# Design review of an antibody Fv against a DUF1659 protein

The target was a bacterial DUF1659 domain-containing protein: MALQSLPYNSRLILRVQIGVQSGNPVLRNRSFNNVKPNAPDEAVYVVAQTLGNLQKYPVVKVVRTNDEELVEV

The starting Fv, numbered sequentially along each chain, was: VH: QVELVQSGAEVKKPGESLKISCKGSGYTFDIIWIGWVRQAPGKGLEWMGIINLGNSNTRYSPSFQGQVTISADKSISTAYLQWSSLKASDTAMYYCARDLPKSIDFVLDYWGQGTLVTVSS VL: DIALTQPASVSGSPGQSITISCTGTSSDIGDDSEFSWYQQHPGKAPKLMIYEDSKRPSGVSNRFSGSKSGNTASLTISGLQAEDEADYYCSSEALFGSYVVFGGGTKLTVL

Nothing was measured in a lab; every structure and outcome was a computer prediction.

## CDR-H3 and the VL loops

The first candidate was VH K102F/VL G30Y. The backbone of VH Lys102 had hydrogen-bonded to target Tyr57, while VL Gly30 had only grazed target Asn33 and Asn34. The takeaway for this pair was that predicted binding deteriorated. No reliable pose emerged, so the contacts could not show which aromatic substitution was responsible.

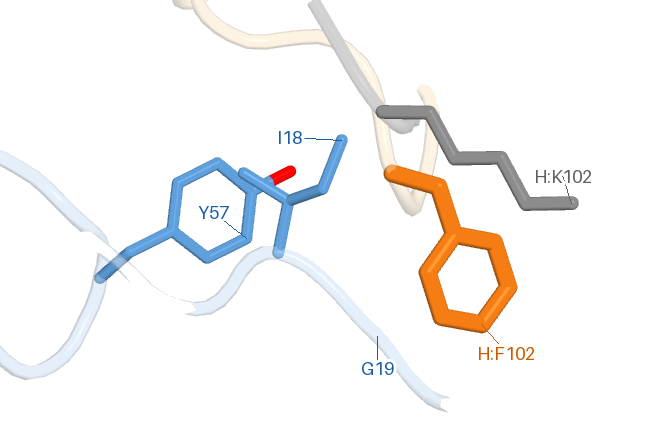
VH K102F is shown with the old side chain in gray, the new one in orange, and target Ile18, Gly19 and Tyr57 in blue. Here and below, any dashes link polar atoms that lie close in one sampled model; a bond that most other predictions lack is treated as absent in the text.

VL L95G removed a CDR-L3 side chain from a position that had brushed target Leu54. With this substitution made, the binder was predicted to bind better, and it became the template, the best design so far and the basis for further substitutions. Gly95 itself still made little contact, but VH Arg59 gained a hydrogen bond to the backbone of target Gln55, the VL Phe96 backbone also bonded to Gln55, and VL Ser98 settled against target Leu54. Glycine's flexibility probably let the loop seat its neighbours more closely.

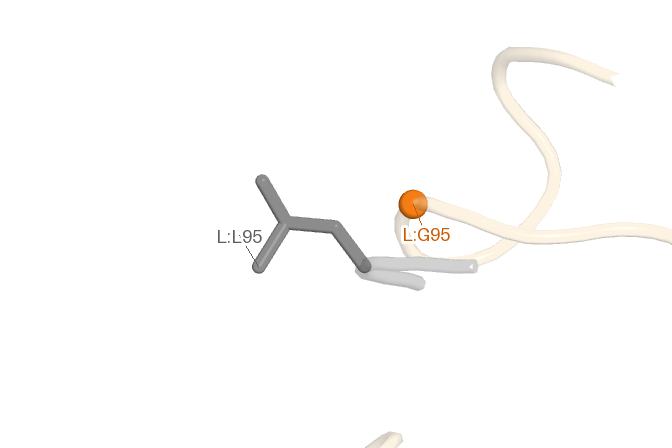
VL L95G is shown, with no target residue near enough to draw.

In VH I104D/VL I29N, two isoleucines became polar. VH Ile104 had rested on target Val16, Arg28 and Arg30, and VL Ile29 had just reached target Phe32. The pair greatly weakened predicted binding. Asp104 formed a salt bridge with Arg28 and a backbone hydrogen bond to Arg30 but lost the packing, and Asn29 held no stable contact. The VL Glu34 salt bridge to Arg28 and the VH Arg59 bond to target Gln55 also disappeared. A new charge pair may have been poor compensation for hydrophobic packing, although the substitutions were not separated.

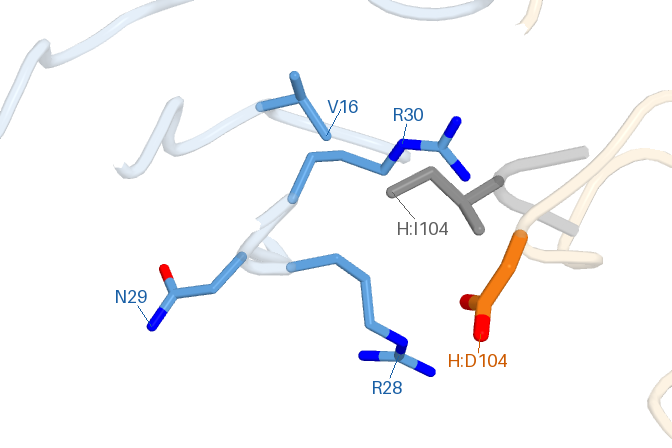
VH I104D is shown with target Val16, Arg28, Asn29 and Arg30.

VH D99Q/K102F altered Asp99, which had lain against target Lys56 in a salt bridge, and Lys102, with its backbone bond to target Tyr57. The thing to know about this candidate was that it sharply weakened the modelled interaction. The complex could not be placed with confidence. Neutral glutamine cannot supply a salt bridge, which was a plausible cause, but Phe102 had now appeared in two poorer candidates and could also have contributed.

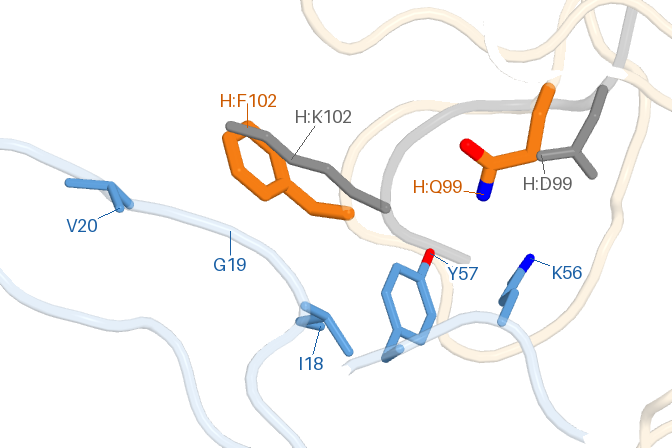
VH D99Q/K102F is shown with target Ile18, Gly19, Val20, Lys56 and Tyr57.

## CDR-L3 between target Arg30 and Leu54

VL I29T/G97M changed two lightly engaged residues: Ile29 had skimmed target Phe32, and Gly97 had skimmed target Arg30 and Leu54. Introducing the pair brought a decline in predicted binding. Met97 packed against Arg30 and Phe32, but Thr29 had no lasting contact, and both VH Arg59 and VL Phe96 lost their hydrogen bonds to target Gln55. The added bulk at position 97 may have displaced the loop, though a cost from Thr29 could not be excluded.

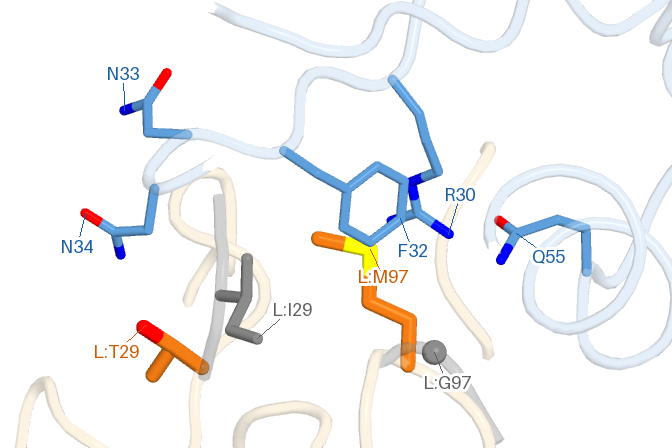
VL I29T/G97M is shown with target Arg30, Phe32, Asn33, Asn34 and Gln55.

Next came VL E93R/S98Y. In the template, Glu93 had only marginal contact with target Arg30, and Ser98 lay against target Leu54. The takeaway here was that predicted binding improved, and this candidate became the template. Tyr98 kept the packing and added a backbone-to-backbone hydrogen bond with Leu54, which VL Phe96 now contacted too. Arg93 lay against Arg30 despite their like charges. Better enclosure of Leu54 may have outweighed that repulsion, or the arginines may have stacked favorably; neither substitution was tested alone.

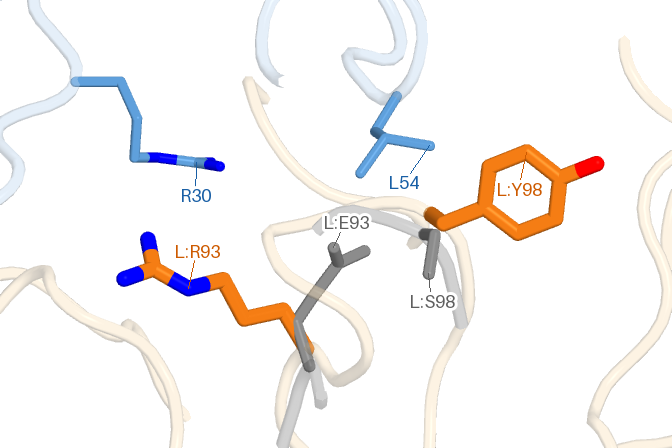
VL E93R/S98Y is shown with target Arg30 and Leu54.

## CDR-H3 along Lys56 and the target strands

VH L100K replaced a leucine whose backbone had hydrogen-bonded to target Lys56. With lysine there, the binder was expected to bind about equally well, and the template was kept. The backbone bond survived, and VL Ile29 picked up contact with target Asn33. Position 100 appeared to work through its main chain, which would explain its tolerance of a very different side chain.

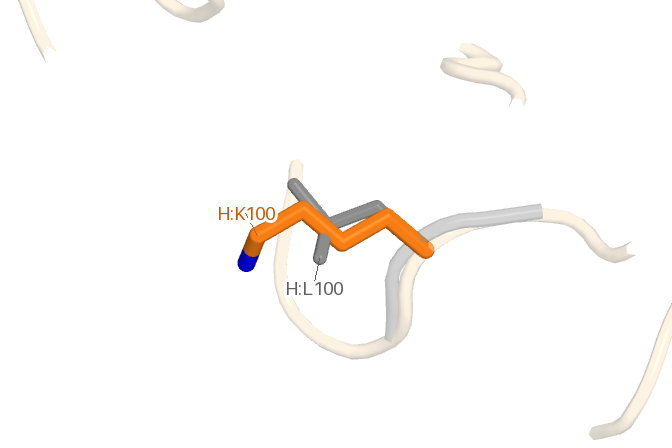
VH L100K is shown, with no target residue within drawing distance.

VH I104Y put an aromatic ring where isoleucine had nestled against target Val16, Arg28 and Arg30. The substitution weakened predicted binding severely. Tyr104 still touched both arginines but no longer Val16. VL Glu34 lost its salt bridge to Arg28 and VL Arg93 its packing on Arg30, although VH Asp99 and Lys102 gained contacts. Aspartate had also lost Val16, suggesting that this site suited a compact aliphatic side chain able to reach the valine.

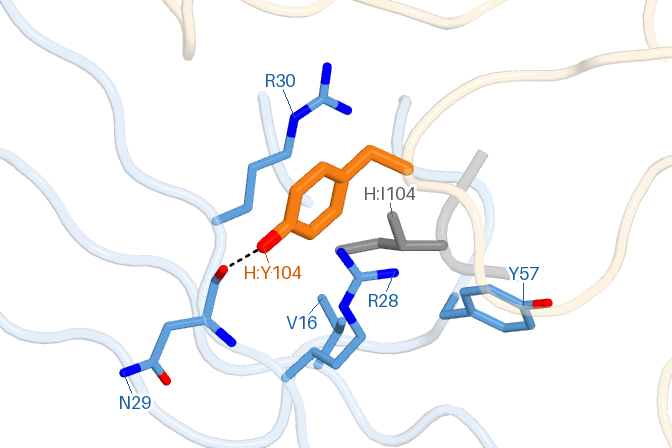
VH I104Y is shown with target Val16, Arg28, Asn29, Arg30 and Tyr57.

VH L100K/VL S33G revisited Leu100, with its backbone bond to target Lys56, alongside Ser33, which had no consistent target contact. The thing to know about this pair was that it left the computed interaction essentially alone, so it was not carried forward. Lys100 kept the bond and Gly33 remained unengaged. VL Glu52 lost its salt bridge to target Arg28, apparently at little net cost.

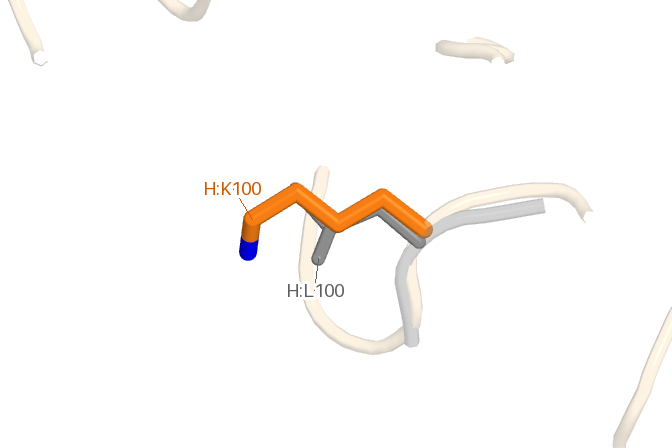
VH L100K from this pair is shown, with no target residue close enough to include.

## CDR-L3 and the surroundings of target Arg30

VL G97K added a long, positive side chain where glycine had lightly touched target Arg30 and Leu54. Introducing it produced a steep decline in predicted binding. There was no dependable pose to inspect. Crowding was a reasonable explanation, consistent with the earlier methionine candidate, and repulsion from Arg30 may have added to it.

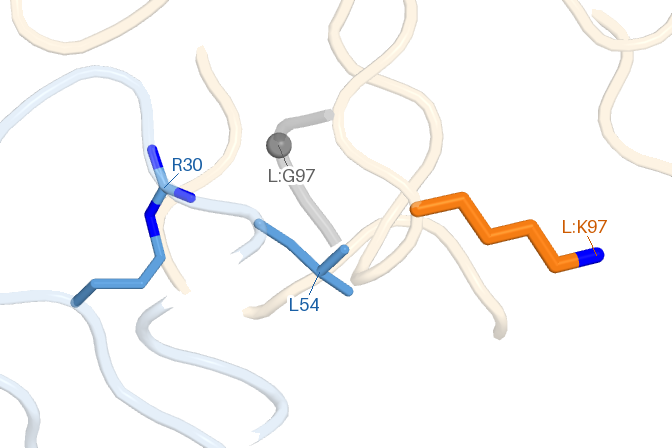
VL G97K is laid onto the template's pose beside target Arg30 and Leu54.

VH D105N/VL R93K changed two neighbours of target Arg30. Asp105 had formed a salt bridge with it, plus a backbone hydrogen bond to target Lys56, and Arg93 had leaned against it. The takeaway was that modelled binding deteriorated. Asn105 made only a hydrogen bond to Arg30, while Lys93 kept the like charge nearby without the packing. Removing the acid probably left this positive cluster less well balanced, but either substitution could have mattered.

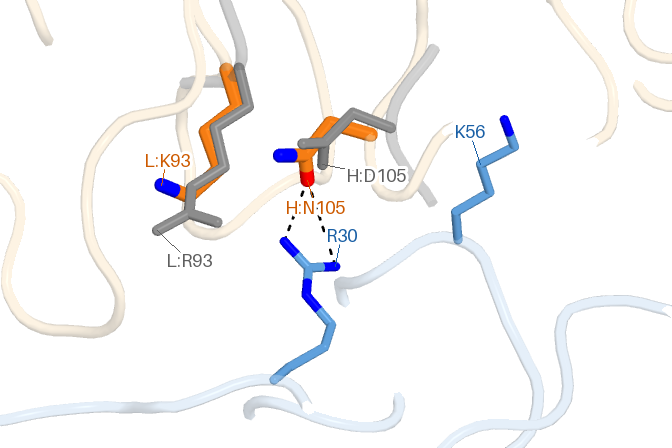
VH D105N/VL R93K is shown with target Arg30 and Lys56.

VL G97R returned to the glycine at the edge of target Arg30 and Leu54. With this substitution made, the binder was predicted to bind far worse. Its placement on the target was uncertain. Methionine, lysine and arginine had all accompanied losses here, so limited room or a need for glycine's backbone flexibility fitted the results better than charge alone.

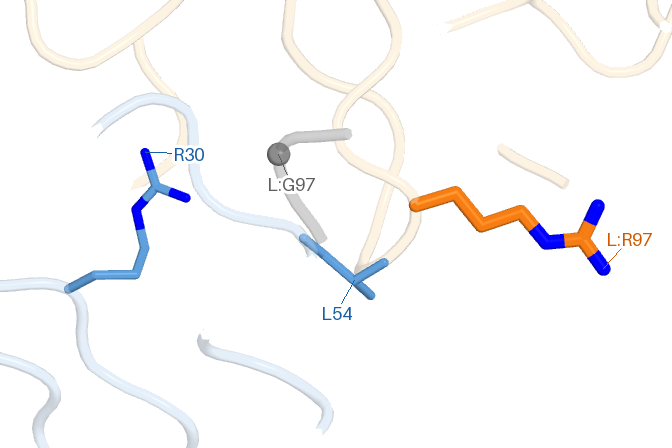
VL G97R is overlaid on the template's pose with target Arg30 and Leu54.

VL G95P exchanged the most flexible residue for the most constrained, at a position with only glancing contact to target Leu54. It greatly weakened predicted binding. Pro95 had no stable contact, VL Phe96 came away from Leu54, and the Phe96 and VH Arg59 hydrogen bonds to target Gln55 vanished. New contacts from VH Trp33, Arg59 and Ile104 did not compensate. Proline likely prevented the loop shape that glycine had allowed.

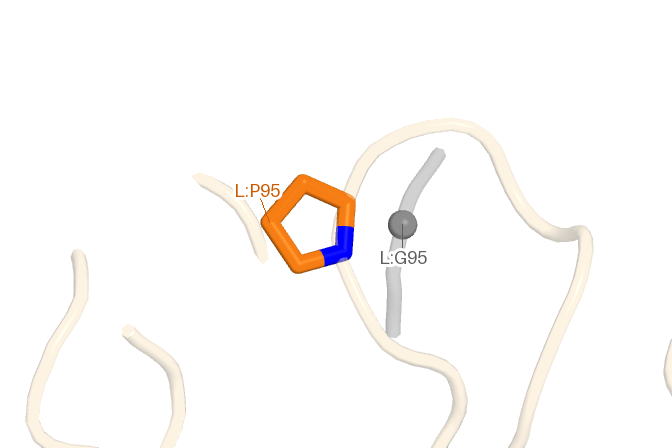
VL G95P is shown with the old binder laid onto the new pose and no target residue near enough to draw.

VL F96E/Y98W changed two CDR-L3 aromatics. Phe96 had packed against target Phe32, Leu51 and Leu54 and bonded through its backbone to Gln55; Tyr98 had held Leu54 by packing and a backbone bond. The thing to know was that this pair weakened the predicted interaction by a wide margin. Glu96 retained the contacts except Leu54, Trp98 kept only the packing, and VH Arg59 lost its Gln55 bond. Placing a carboxylate in a hydrophobic patch was probably costly, though the larger tryptophan may have shared the blame.

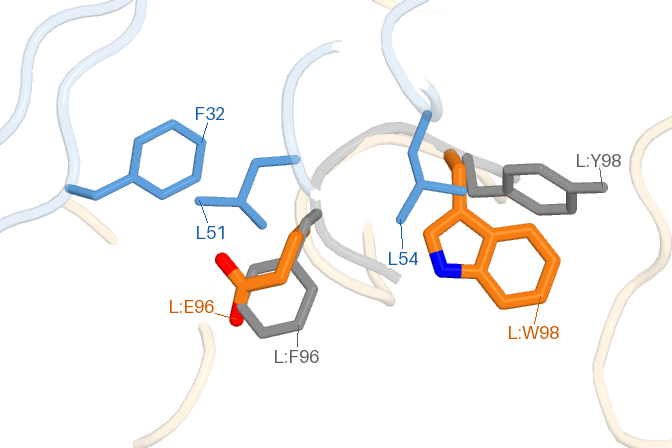
VL F96E/Y98W is shown with target Phe32, Leu51 and Leu54.

## CDR-H3 near target Lys56 and Tyr57

VH D99A/VL G95W replaced the aspartate salt-bridged to target Lys56 and the glycine that grazed target Leu54. Introducing both gave a large decline in computed binding. No trustworthy pose resulted. Losing the charge pair and crowding CDR-L3 were both plausible causes, each consistent with earlier candidates at these positions.

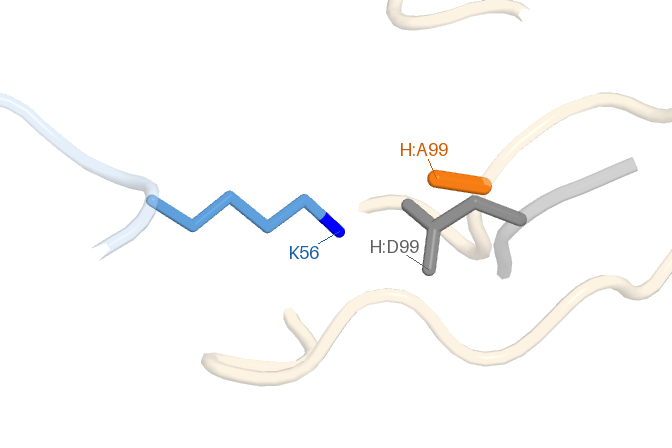
VH D99A is shown with target Lys56.

VH K102M/VL S33G changed Lys102, whose backbone had bonded to target Tyr57, and Ser33, which had no regular partner on the target. The takeaway for this pair was that predicted binding improved, making it the new template. Met102 preserved the backbone bond and added packing against target Ile18 and Val26, while Gly33 stayed unengaged. Methionine was the likelier contributor, since S33G had made no evident difference alongside L100K. Its flexible, nonpolar chain may have fitted this patch better than charged lysine or rigid phenylalanine, though phenylalanine was never tested alone.

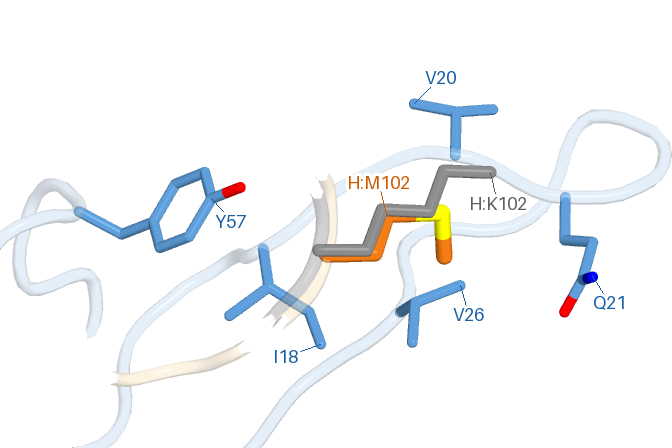
VH K102M is shown with target Ile18, Val20, Gln21, Val26 and Tyr57.

## The whole interface

The best design carried VH K102M and VL S33G/E93R/L95G/S98Y. Its interface was modelled with confidence, and it was predicted to bind far better than the starting Fv.

Its sequence was: VH: QVELVQSGAEVKKPGESLKISCKGSGYTFDIIWIGWVRQAPGKGLEWMGIINLGNSNTRYSPSFQGQVTISADKSISTAYLQWSSLKASDTAMYYCARDLPMSIDFVLDYWGQGTLVTVSS VL: DIALTQPASVSGSPGQSITISCTGTSSDIGDDGEFSWYQQHPGKAPKLMIYEDSKRPSGVSNRFSGSKSGNTASLTISGLQAEDEADYYCSSRAGFGYYVVFGGGTKLTVL

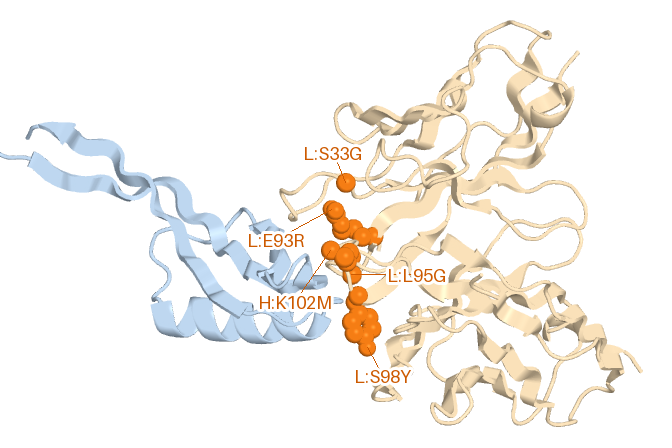
The final complex is shown with the target in pale blue, the binder in pale orange and the side chains that differ from the start as orange spheres.

In CDR-H3, the predictions favored acids at VH 99 and 105, facing target Lys56 and Arg30, isoleucine at VH 104 to reach target Val16, and methionine at VH 102 to cover target Ile18 and Val26. Backbone bonds to target Lys56 and Tyr57 supported the loop, and VH 100 accepted leucine or lysine.

In CDR-L3, they favored glycines at VL 95 and 97, phenylalanine at VL 96 against target Phe32, Leu51 and Leu54, and the combination of VL Arg93 and Tyr98. VH Arg59 held the backbone of target Leu54 and Gln55, VL 28 to 31 ran along target Arg30 to Asn34, and VL Glu52 paired with target Arg28.

The predictions argued most directly against tyrosine at VH 104, proline at VL 95 and long basic side chains at VL 97. Paired substitutions also cautioned against neutralizing VH Asp99 or Asp105, or placing an acid at VH 104 or VL 96, even on this basic target surface.